# Editing a minibinder for OrgA/MxiK

The surface this binder covers is mostly a helix, where small alanines sit among a methionine, a tyrosine and a histidine. Beside it runs a stretch carrying phenylalanine, leucine and proline, and farther off lie loops from later in the chain. It all belongs to OrgA/MxiK, a protein of the bacterial type III secretion apparatus.

The target sequence, which may be one domain of the protein: MNDRFDIQGAVTRVMYQPADYLHSSRLFSGLPPAAQSASYRRMQNAAIMDHYRLPRERDFDLFSPLVIPLMRHWQQLPAVSCYLDMFIRHAYGLPDNTVPDLSQQAFLSLSPVLPLPEWPQADKQPDIPAVLPGQIAMTQLLSGFSPALAARFQLMTDASLSPADIRLPHLPDSLLPLVLHYVPFTA

The starting binder, 64 residues long: MKRMTKKERNEDEIDFYQKLLKIIYKRIDEILNSDDDDEDDEEELEELEEDTKAIYKRIKKLKK

Computed backbone of the complex, before any changes:
Amino acid sequence: MNDRFDIQGAVTRVMYQPADYLHSSRLFSGLPPAAQSASYRRMQNAAIMDHYRLPRERDFDLFSPLVIPLMRHWQQLPAVSCYLDMFIRHAYGLPDNTVPDLSQQAFLSLSPVLPLPEWPQADKQPDIPAVLPGQIAMTQLLSGFSPALAARFQLMTDASLSPADIRLPHLPDSLLPLVLHYVPFTA
Amino acid sequence: MKRMTKKERNEDEIDFYQKLLKIIYKRIDEILNSDDDDEDDEEELEELEEDTKAIYKRIKKLKK
């Protein structure tokens, strides 16, 4: 049987069913299991979209070469953002206590050949918390493609973290398809 | 960087449930004003009424 990727179904789930992928810190617990009916779930998703003011209209081109890799990687976008976090720390000389694997090393090797902007020294805090540069970068790159998807990615992050006052430079748009290419599919 | 306090998380959760209640009440009103005597709608109404009770109970707990 041939495998096929249901792009329309994936786009529908990402756009209208955020309860399926939001970070556990944003999934409010305390309701009984009986509240898992299709009627309740539809209204829960609507309430999530209202509460977080998510754009309801699709604002990206379905024919874009980014759509398939984004939808295939959607559930692991936080892991993709960790690749971006390592990339930023490597490219700009920030402390990083992680050891990159082979695919991460290959992605990091792109830093000298990409047209990266300068990052003013006044904005480079030496104690930038882990994961935040990557999350900010992913949000920035997604916003250039689809603000609706960028807003949804932010729901995949830990709600207990306040927005950092970190000012990343404007990263090249090409970084998004590149990071999606280098992140392996997980079983 | 600043993490959300428990109070801020509770207030955020209450705001979410108030929005959910508004949506549920709108659906209840639609069912009650329908000329349609649908068995699925009657079952949905029972589920929604139980959901509103659970949500009110949760909101009270968060306000304590």

The binder's first helix lies along the target from His51 to Met43, its second helix passes the target's Pro32 and Tyr40, and its N-terminal loop reaches the target's Pro129 and Ser162. Each step makes one or more replacements in the working design, meaning the best one so far. All structures here are modeled, so every effect on binding is a prediction rather than a measurement.

## Step 1: phenylalanine 16 to tyrosine

The predicted consequence of changing phenylalanine 16 to tyrosine is stronger binding. This first-helix residue rests against the target's Phe28, Ala47, Ile48 and His51, and tyrosine keeps those neighbors while adding a hydroxyl to the ring.

No new hydrogen bond appears, so the local contacts don't explain the gain. Elsewhere, the binder's Arg27 is no longer close to the target's Arg42, which may ease repulsion between positive charges. Tyr16 joins the working design.

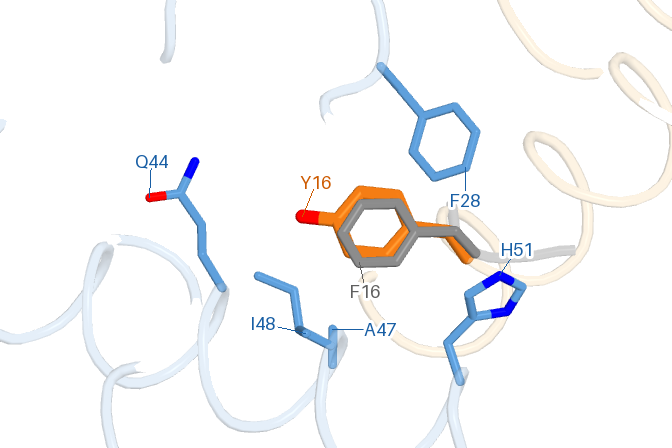
Phenylalanine 16 to tyrosine, with the old side chain in gray, the new one in orange, and the target's Phe28, Gln44, Ala47, Ile48 and His51 in blue. Each close-up shows one of several predicted models, with close polar atoms joined by dashes; a bond that most other predictions lack is treated as absent in the text.

## Step 2: aspartate 15 to asparagine, arginine 27 to isoleucine, glutamate 50 to valine, alanine 54 to glutamate

Consider these four replacements together: relative to the working design, predicted affinity drops sharply. Asn15 loses the hydrogen bond that aspartate makes to the target's His51, while Ile27 stays on the target's Met43. In the second helix, Val50 gives up glutamate's contact with the target's Ala34 and only grazes Ala35. Glu54 presses against the target's Leu31 and Pro32.

The binder's Arg58 gains a hydrogen bond to the backbone of the target's Gly30, but its Tyr17 comes off the target's Phe28. Placing a charge against nonpolar residues at position 54 could be costly, though no single replacement can be blamed. None is kept.

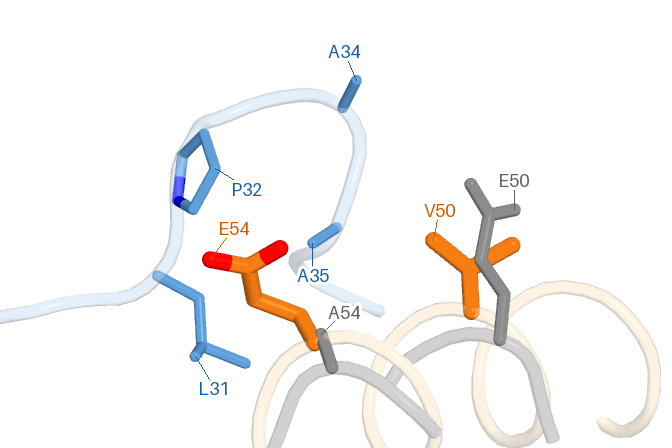
Alanine 54 to glutamate and glutamate 50 to valine, near the target's Leu31, Pro32, Ala34 and Ala35.

## Step 3: lysine 19 to isoleucine, leucine 48 to asparagine, aspartate 51 to isoleucine, alanine 54 to glycine

As for this set of four, the binder is expected to end up binding better. Ile19 takes over lysine's place against the target's Ala47, Asp50 and His51. The binder's Ile51 lies on the target's Ala34, Ala35 and Tyr40, giving up aspartate's contact with Pro33 and its hydrogen bonds to the backbone of both alanines. Asn48 largely withdraws from the target's Tyr40 and Met43, and Gly54 just brushes Leu31 and Pro32.

Elsewhere, the binder's Met1 settles on the target's Pro129, and its Glu50 on the target's Pro32. A plausible reading is that isoleucine suits these partly nonpolar patches, since it can be buried without stripping water from a charge. The credit belongs to the group, and all four are carried forward.

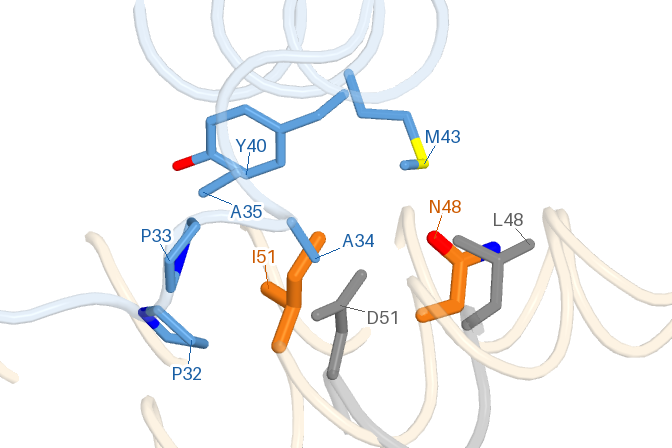
Aspartate 51 to isoleucine and leucine 48 to asparagine, near the target's Pro33, Ala34, Ala35, Tyr40 and Met43.

## Step 4: methionine 1 to isoleucine, aspartate 12 to glutamine, tyrosine 16 to glutamine, tyrosine 17 to leucine

These four replacements weaken predicted binding. Three preserve their contacts with the target: Ile1 with Pro129 and Leu161, Gln12 through a hydrogen bond to His51, and Leu17 with Phe28. The binder's Met4 also picks up the target's Ser160.

Gln16, however, keeps only the target's Phe28 and His51, letting go of Ala47 and Ile48. A flexible, polar side chain probably fills this hydrophobic site less well than a ring, although that change is not isolated here. The working design stays as it is.

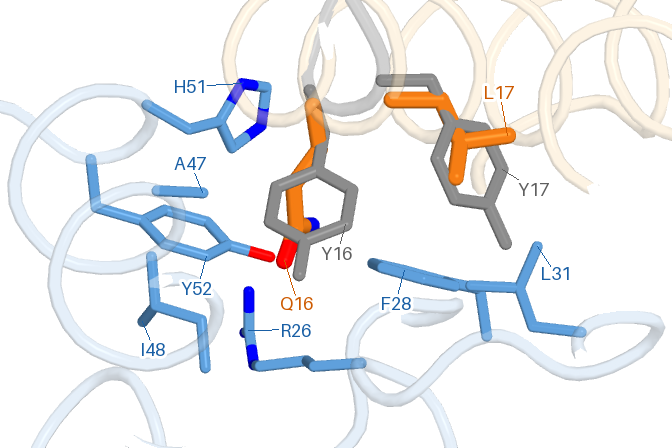
Tyrosine 16 to glutamine and tyrosine 17 to leucine, with target residues including Phe28, Leu31, Ala47, Ile48 and His51.

## Step 5: lysine 2 to glycine, glutamate 13 to leucine, glutamate 47 to lysine, isoleucine 51 to valine

Consider this combination: its computed affinity falls far below that of the working design. Beforehand, Lys2 makes a backbone hydrogen bond with the target's Ser162, and Glu13 leans on the target's Phe28. The binder's Glu47 touches the target's Ala34, and its Ile51 covers Ala34, Ala35 and Tyr40.

Afterward, the binder cannot be placed reliably on the target, so there are no new contacts to compare. Glycine loosens a backbone, lysine reverses glutamate's charge and valine shortens a hydrophobic side chain, but which of the changes matters is unknown. All are discarded.

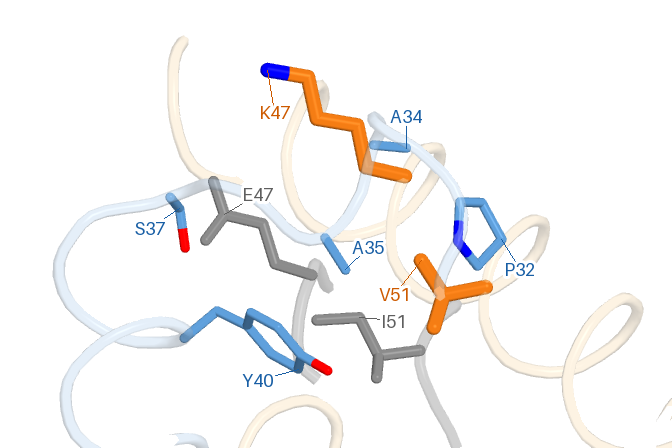
Isoleucine 51 to valine and glutamate 47 to lysine, with the target's Pro32, Ala34, Ala35, Ser37 and Tyr40.

## Step 6: isoleucine 31 to leucine

As for isoleucine 31 to leucine, the binder is predicted to bind about as well as before. Neither side chain makes lasting contact with the target from this first-helix position. The binder's Met1 slips off the target's Pro129 without evident cost. Ile31 stays.

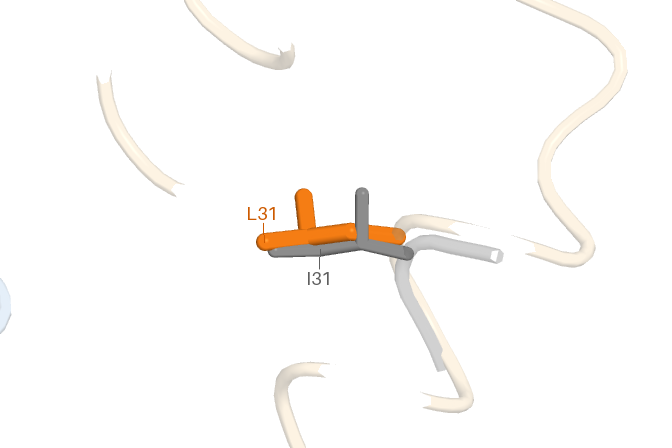
Isoleucine 31 to leucine, with no target residue near enough to draw.

## Step 7: arginine 3 to methionine, leucine 20 to methionine, isoleucine 23 to leucine, arginine 27 to tryptophan

The modeled consequence of these four replacements is much weaker binding. Met3 rests on the target's Ser160, which arginine only skims. Met20 keeps the target's Tyr40, Met43 and Ala47 and adds Gln44. Leu23 stays on the target's Met43, Ala46 and Ala47, and Trp27 on Met43.

Lost contacts therefore don't account for the drop. Three side chains change shape around the target's Met43 at once, and they may fit together poorly even while touching the same neighbors. The set is dropped.

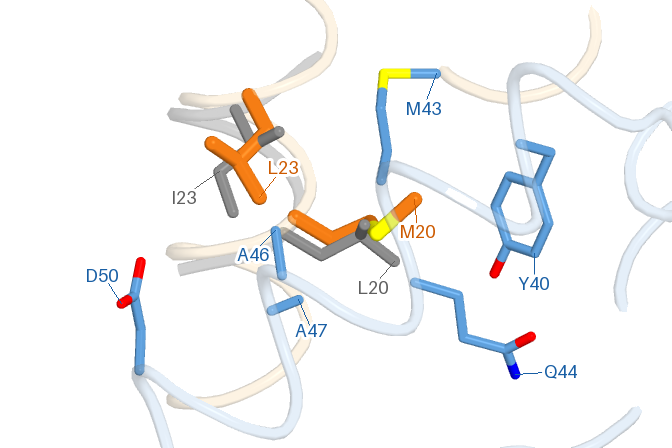
Leucine 20 to methionine and isoleucine 23 to leucine, along the target's Tyr40, Met43, Gln44, Ala46, Ala47 and Asp50.

## Step 8: tyrosine 17 to phenylalanine

Consider tyrosine 17 to phenylalanine: expected affinity is neither raised nor lowered. The ring remains against the target's Phe28 and now also meets Leu31. Tyrosine's hydroxyl makes no hydrogen bond to the target in the working design, which may be why it is dispensable. Tyr17 is retained.

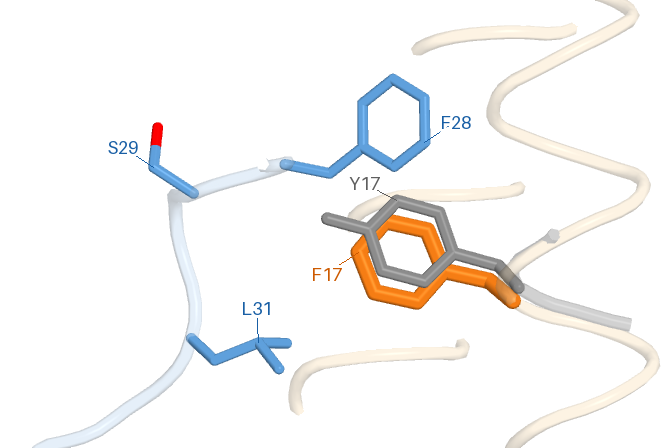
Tyrosine 17 to phenylalanine, beside the target's Phe28, Ser29 and Leu31.

## Step 9: isoleucine 24 to valine

With isoleucine 24 changed to valine, the binder ends up with about the same predicted binding. Both branched, nonpolar side chains reach the target's Met43 from the first helix, so isoleucine's extra carbon seems to add little. The working design keeps Ile24.

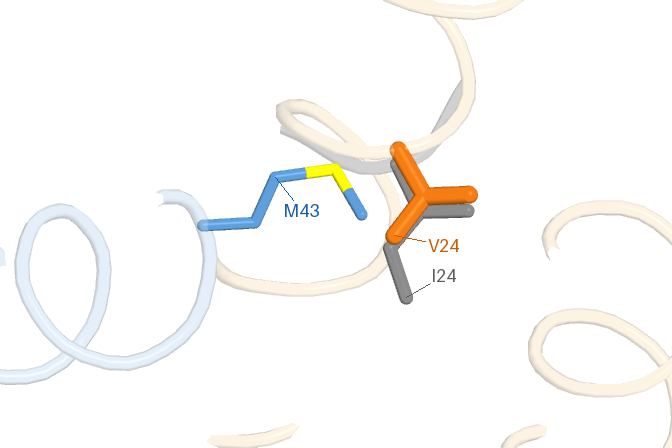
Isoleucine 24 to valine, next to the target's Met43.

## Step 10: methionine 4 to leucine

Changing methionine 4 to leucine preserves binding in the model. In the N-terminal loop, methionine grazes the target's Ala159 and Ser160, and leucine grazes only Ala159. Such a glancing contact probably offers little to gain or lose. Met4 remains.

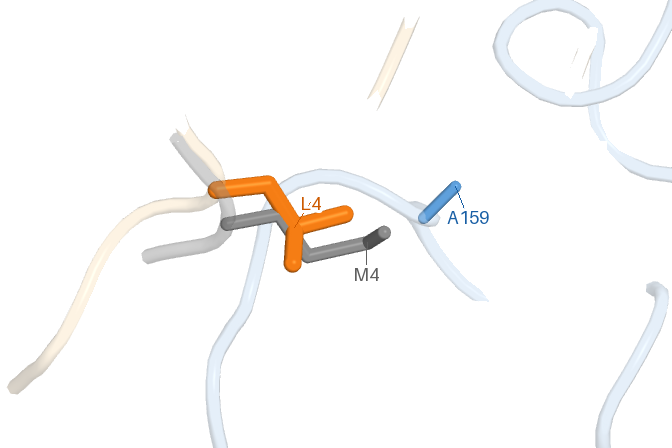
Methionine 4 to leucine, near the target's Ala159.

## Step 11: glutamate 50 to serine

Consider glutamate 50 to serine, which leaves computed affinity about level. The short serine loses glutamate's contact with the target's Pro32. The binder's Glu47 and Ile51 both leave the target's Ala34, while Glu47 gains a hydrogen bond to the backbone of the target's Ser37. The second helix appears able to trade one contact for another here. Serine is not adopted.

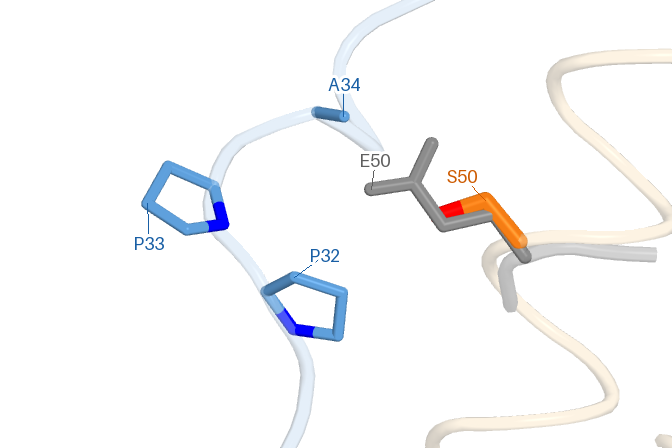
Glutamate 50 to serine, beside the target's Pro32, Pro33 and Ala34.

## Step 12: isoleucine 23 to tryptophan

As for isoleucine 23 to tryptophan, the binder is expected to hold on about as well as before. Tryptophan keeps the target's Met43, Ala46 and Ala47, and extends to Asp50, with which it forms a hydrogen bond. There is evidently room for a large ring in the model. The new bond may only repay the cost of displacing water from the aspartate. Ile23 stays.

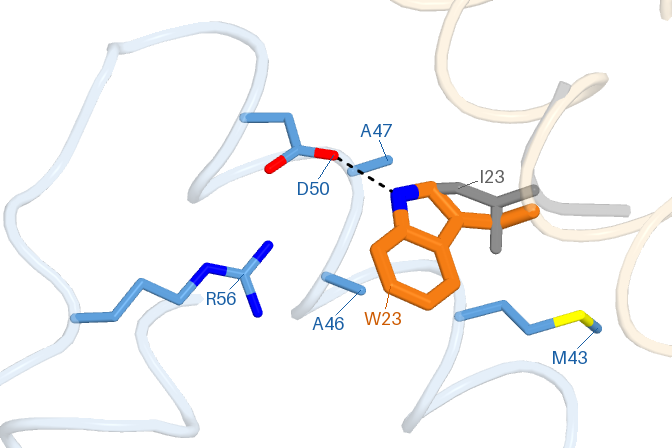
Isoleucine 23 to tryptophan, with the target's Met43, Ala46, Ala47, Asp50 and Arg56.

## Step 13: lysine 2 to glutamine

The consequence of changing lysine 2 to glutamine is essentially unchanged predicted binding. The backbone hydrogen bond with the target's Ser162 gives way to faint contacts with Pro129, Ser160, Leu161 and Ser162. That bond appears not to be an essential anchor. Lys2 is kept.

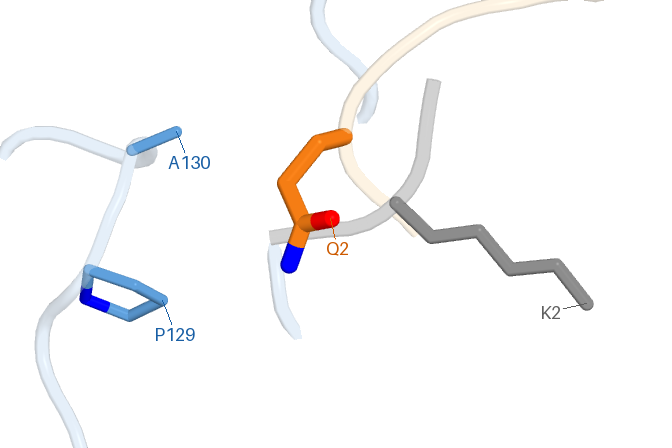
Lysine 2 to glutamine, near the target's Pro129 and Ala130.

## Step 14: glutamate 47 to aspartate

Consider glutamate 47 to aspartate: modeled affinity holds roughly steady. The shorter side chain keeps both the negative charge and the contact with the target's Ala34, so length seems to matter little at this second-helix position. Glu47 remains.

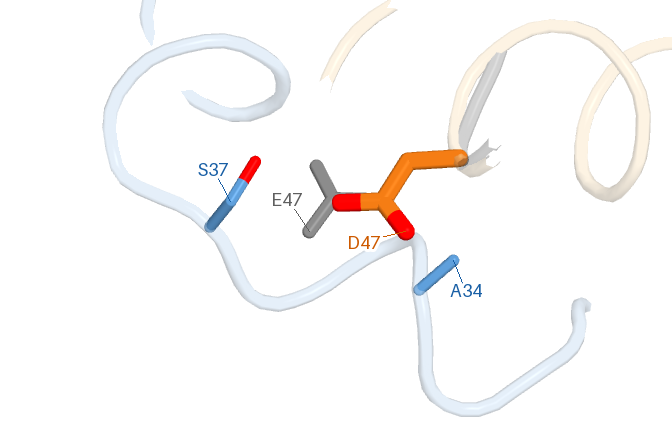
Glutamate 47 to aspartate, beside the target's Ala34 and Ser37.

## Step 15: glutamate 13 to glycine, aspartate 38 to serine, glutamate 47 to aspartate, lysine 60 to alanine

With these four replacements, the binder is predicted to bind much as it did. Gly13 retains only a trace of glutamate's contact with the target's Phe28, and Asp47 again touches the target's Ala34. The binder's positions 38 and 60 have no stable contact with the target before or after, and its Met1 shifts from the target's Pro129 to Pro163. These positions look peripheral, and none of the replacements is carried forward.

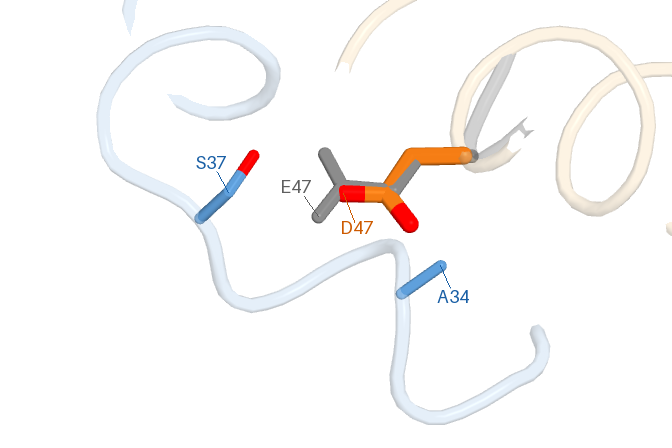
Glutamate 47 to aspartate, one of this step's replacements, with the target's Ala34 and Ser37.

## Step 16: methionine 1 to glutamine

Changing methionine 1 to glutamine has no clear consequence for computed binding. Glutamine is similar in length and lies against the same target residues, Pro129 and Leu161. The tip of the chain apparently does not need a hydrophobic side chain. Met1 stays.

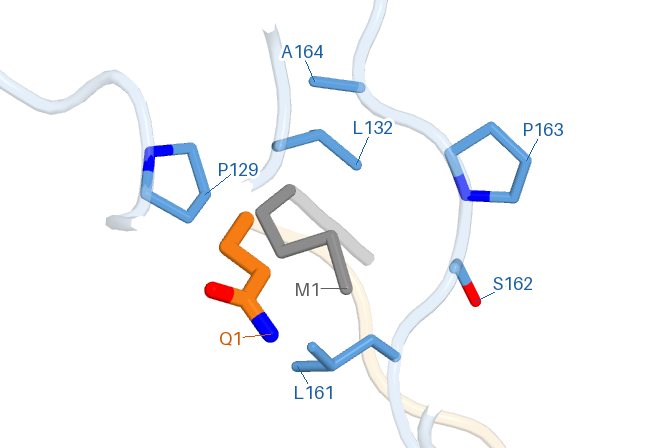
Methionine 1 to glutamine, with target residues including Pro129, Leu161, Ser162 and Pro163.

## Step 17: methionine 1 to histidine, arginine 3 to isoleucine, tyrosine 16 to phenylalanine, tyrosine 25 to glutamate

Consider these four together: predicted affinity is about the same as the working design's. His1 keeps the target's Pro129 but loses Leu161, Ile3 only skims the target's Ser160, and position 25 makes no lasting contact either way.

Phe16 restores the starting residue and touches the same target residues as tyrosine: Phe28, Ala47, Ile48 and His51. This suggests that the ring matters more than the hydroxyl, though the other replacements could mask a difference. The working design is unchanged.

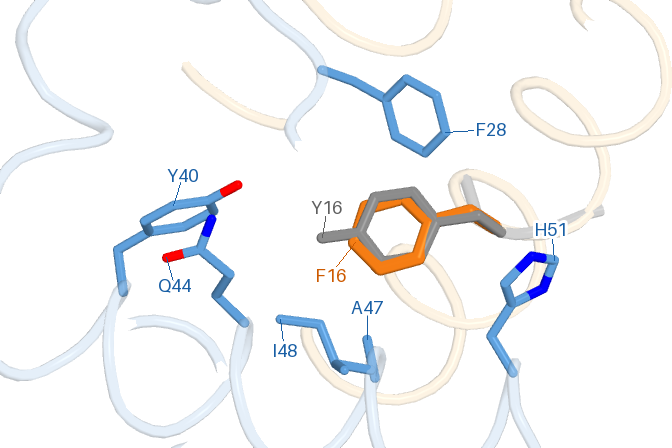
Tyrosine 16 to phenylalanine, with target residues including Phe28, Ala47, Ile48 and His51.

## Step 18: aspartate 15 to lysine

As for aspartate 15 to lysine, the binder ends up with similar expected binding. Lysine loses the hydrogen bond to the target's His51 and scarcely reaches it. Since even a charge reversal is tolerated, losing this bond is unlikely by itself to explain the sharp fall in step 2. Asp15 is retained.

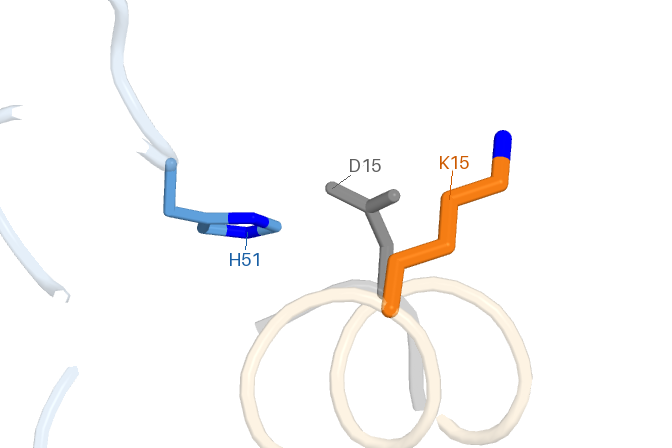
Aspartate 15 to lysine, beside the target's His51.

## The final design

The best design overall is the one from step 3. It carries phenylalanine 16 to tyrosine, lysine 19 to isoleucine, leucine 48 to asparagine, aspartate 51 to isoleucine and alanine 54 to glycine. It is predicted to bind better than the start, and its interface is modeled with confidence.

Its sequence: MKRMTKKERNEDEIDYYQILLKIIYKRIDEILNSDDDDEDDEEELEENEEITKGIYKRIKKLKK

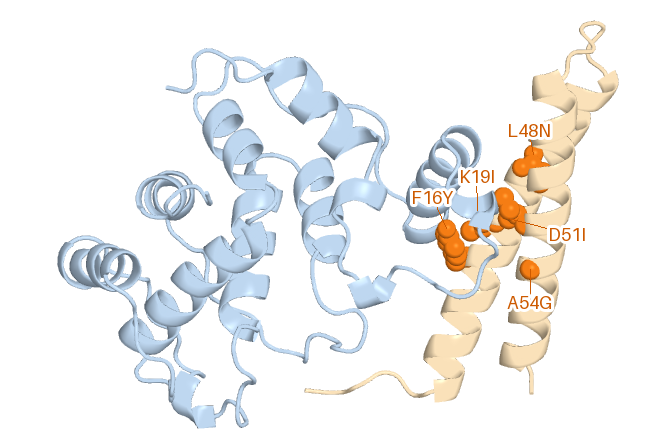
The whole final complex, with the target in pale blue, the binder in pale orange, and side chains that differ from the start as orange spheres.

## What this target wants from a binder

The predictions favor a largely nonpolar face on the binder's first helix. Position 16 does best with an aromatic ring against the target's Phe28, Ala47, Ile48 and His51, with tyrosine ahead in the only direct comparison. Ile19, Leu20, Ile23 and Ile24 continue that face toward the target's Met43 and Tyr40. Taken singly, phenylalanine at 17, tryptophan at 23 and valine at 24 are tolerated without a predicted gain.

On the second helix, the favored design places Ile51 against the target's Ala34, Ala35 and Tyr40, and has a very small residue at 54. Those choices arrive together with Ile19 and Asn48, so their separate worth is unknown. Around the edges, the binder's Asp12 and Asp15 hydrogen-bond to the target's His51, and its Glu44 to the target's Ser39. Position 15 and the N-terminal loop nonetheless accept varied side chains.

The changes to be wary of all come from groups of replacements: glutamine in place of the ring at 16, glutamate at 54 beside the target's Leu31 and Pro32, reshaping positions 20, 23 and 27 at once, and the combination that includes Lys47 and Val51. The predictions favor preserving the fit of the central nonpolar face over simply adding contacts.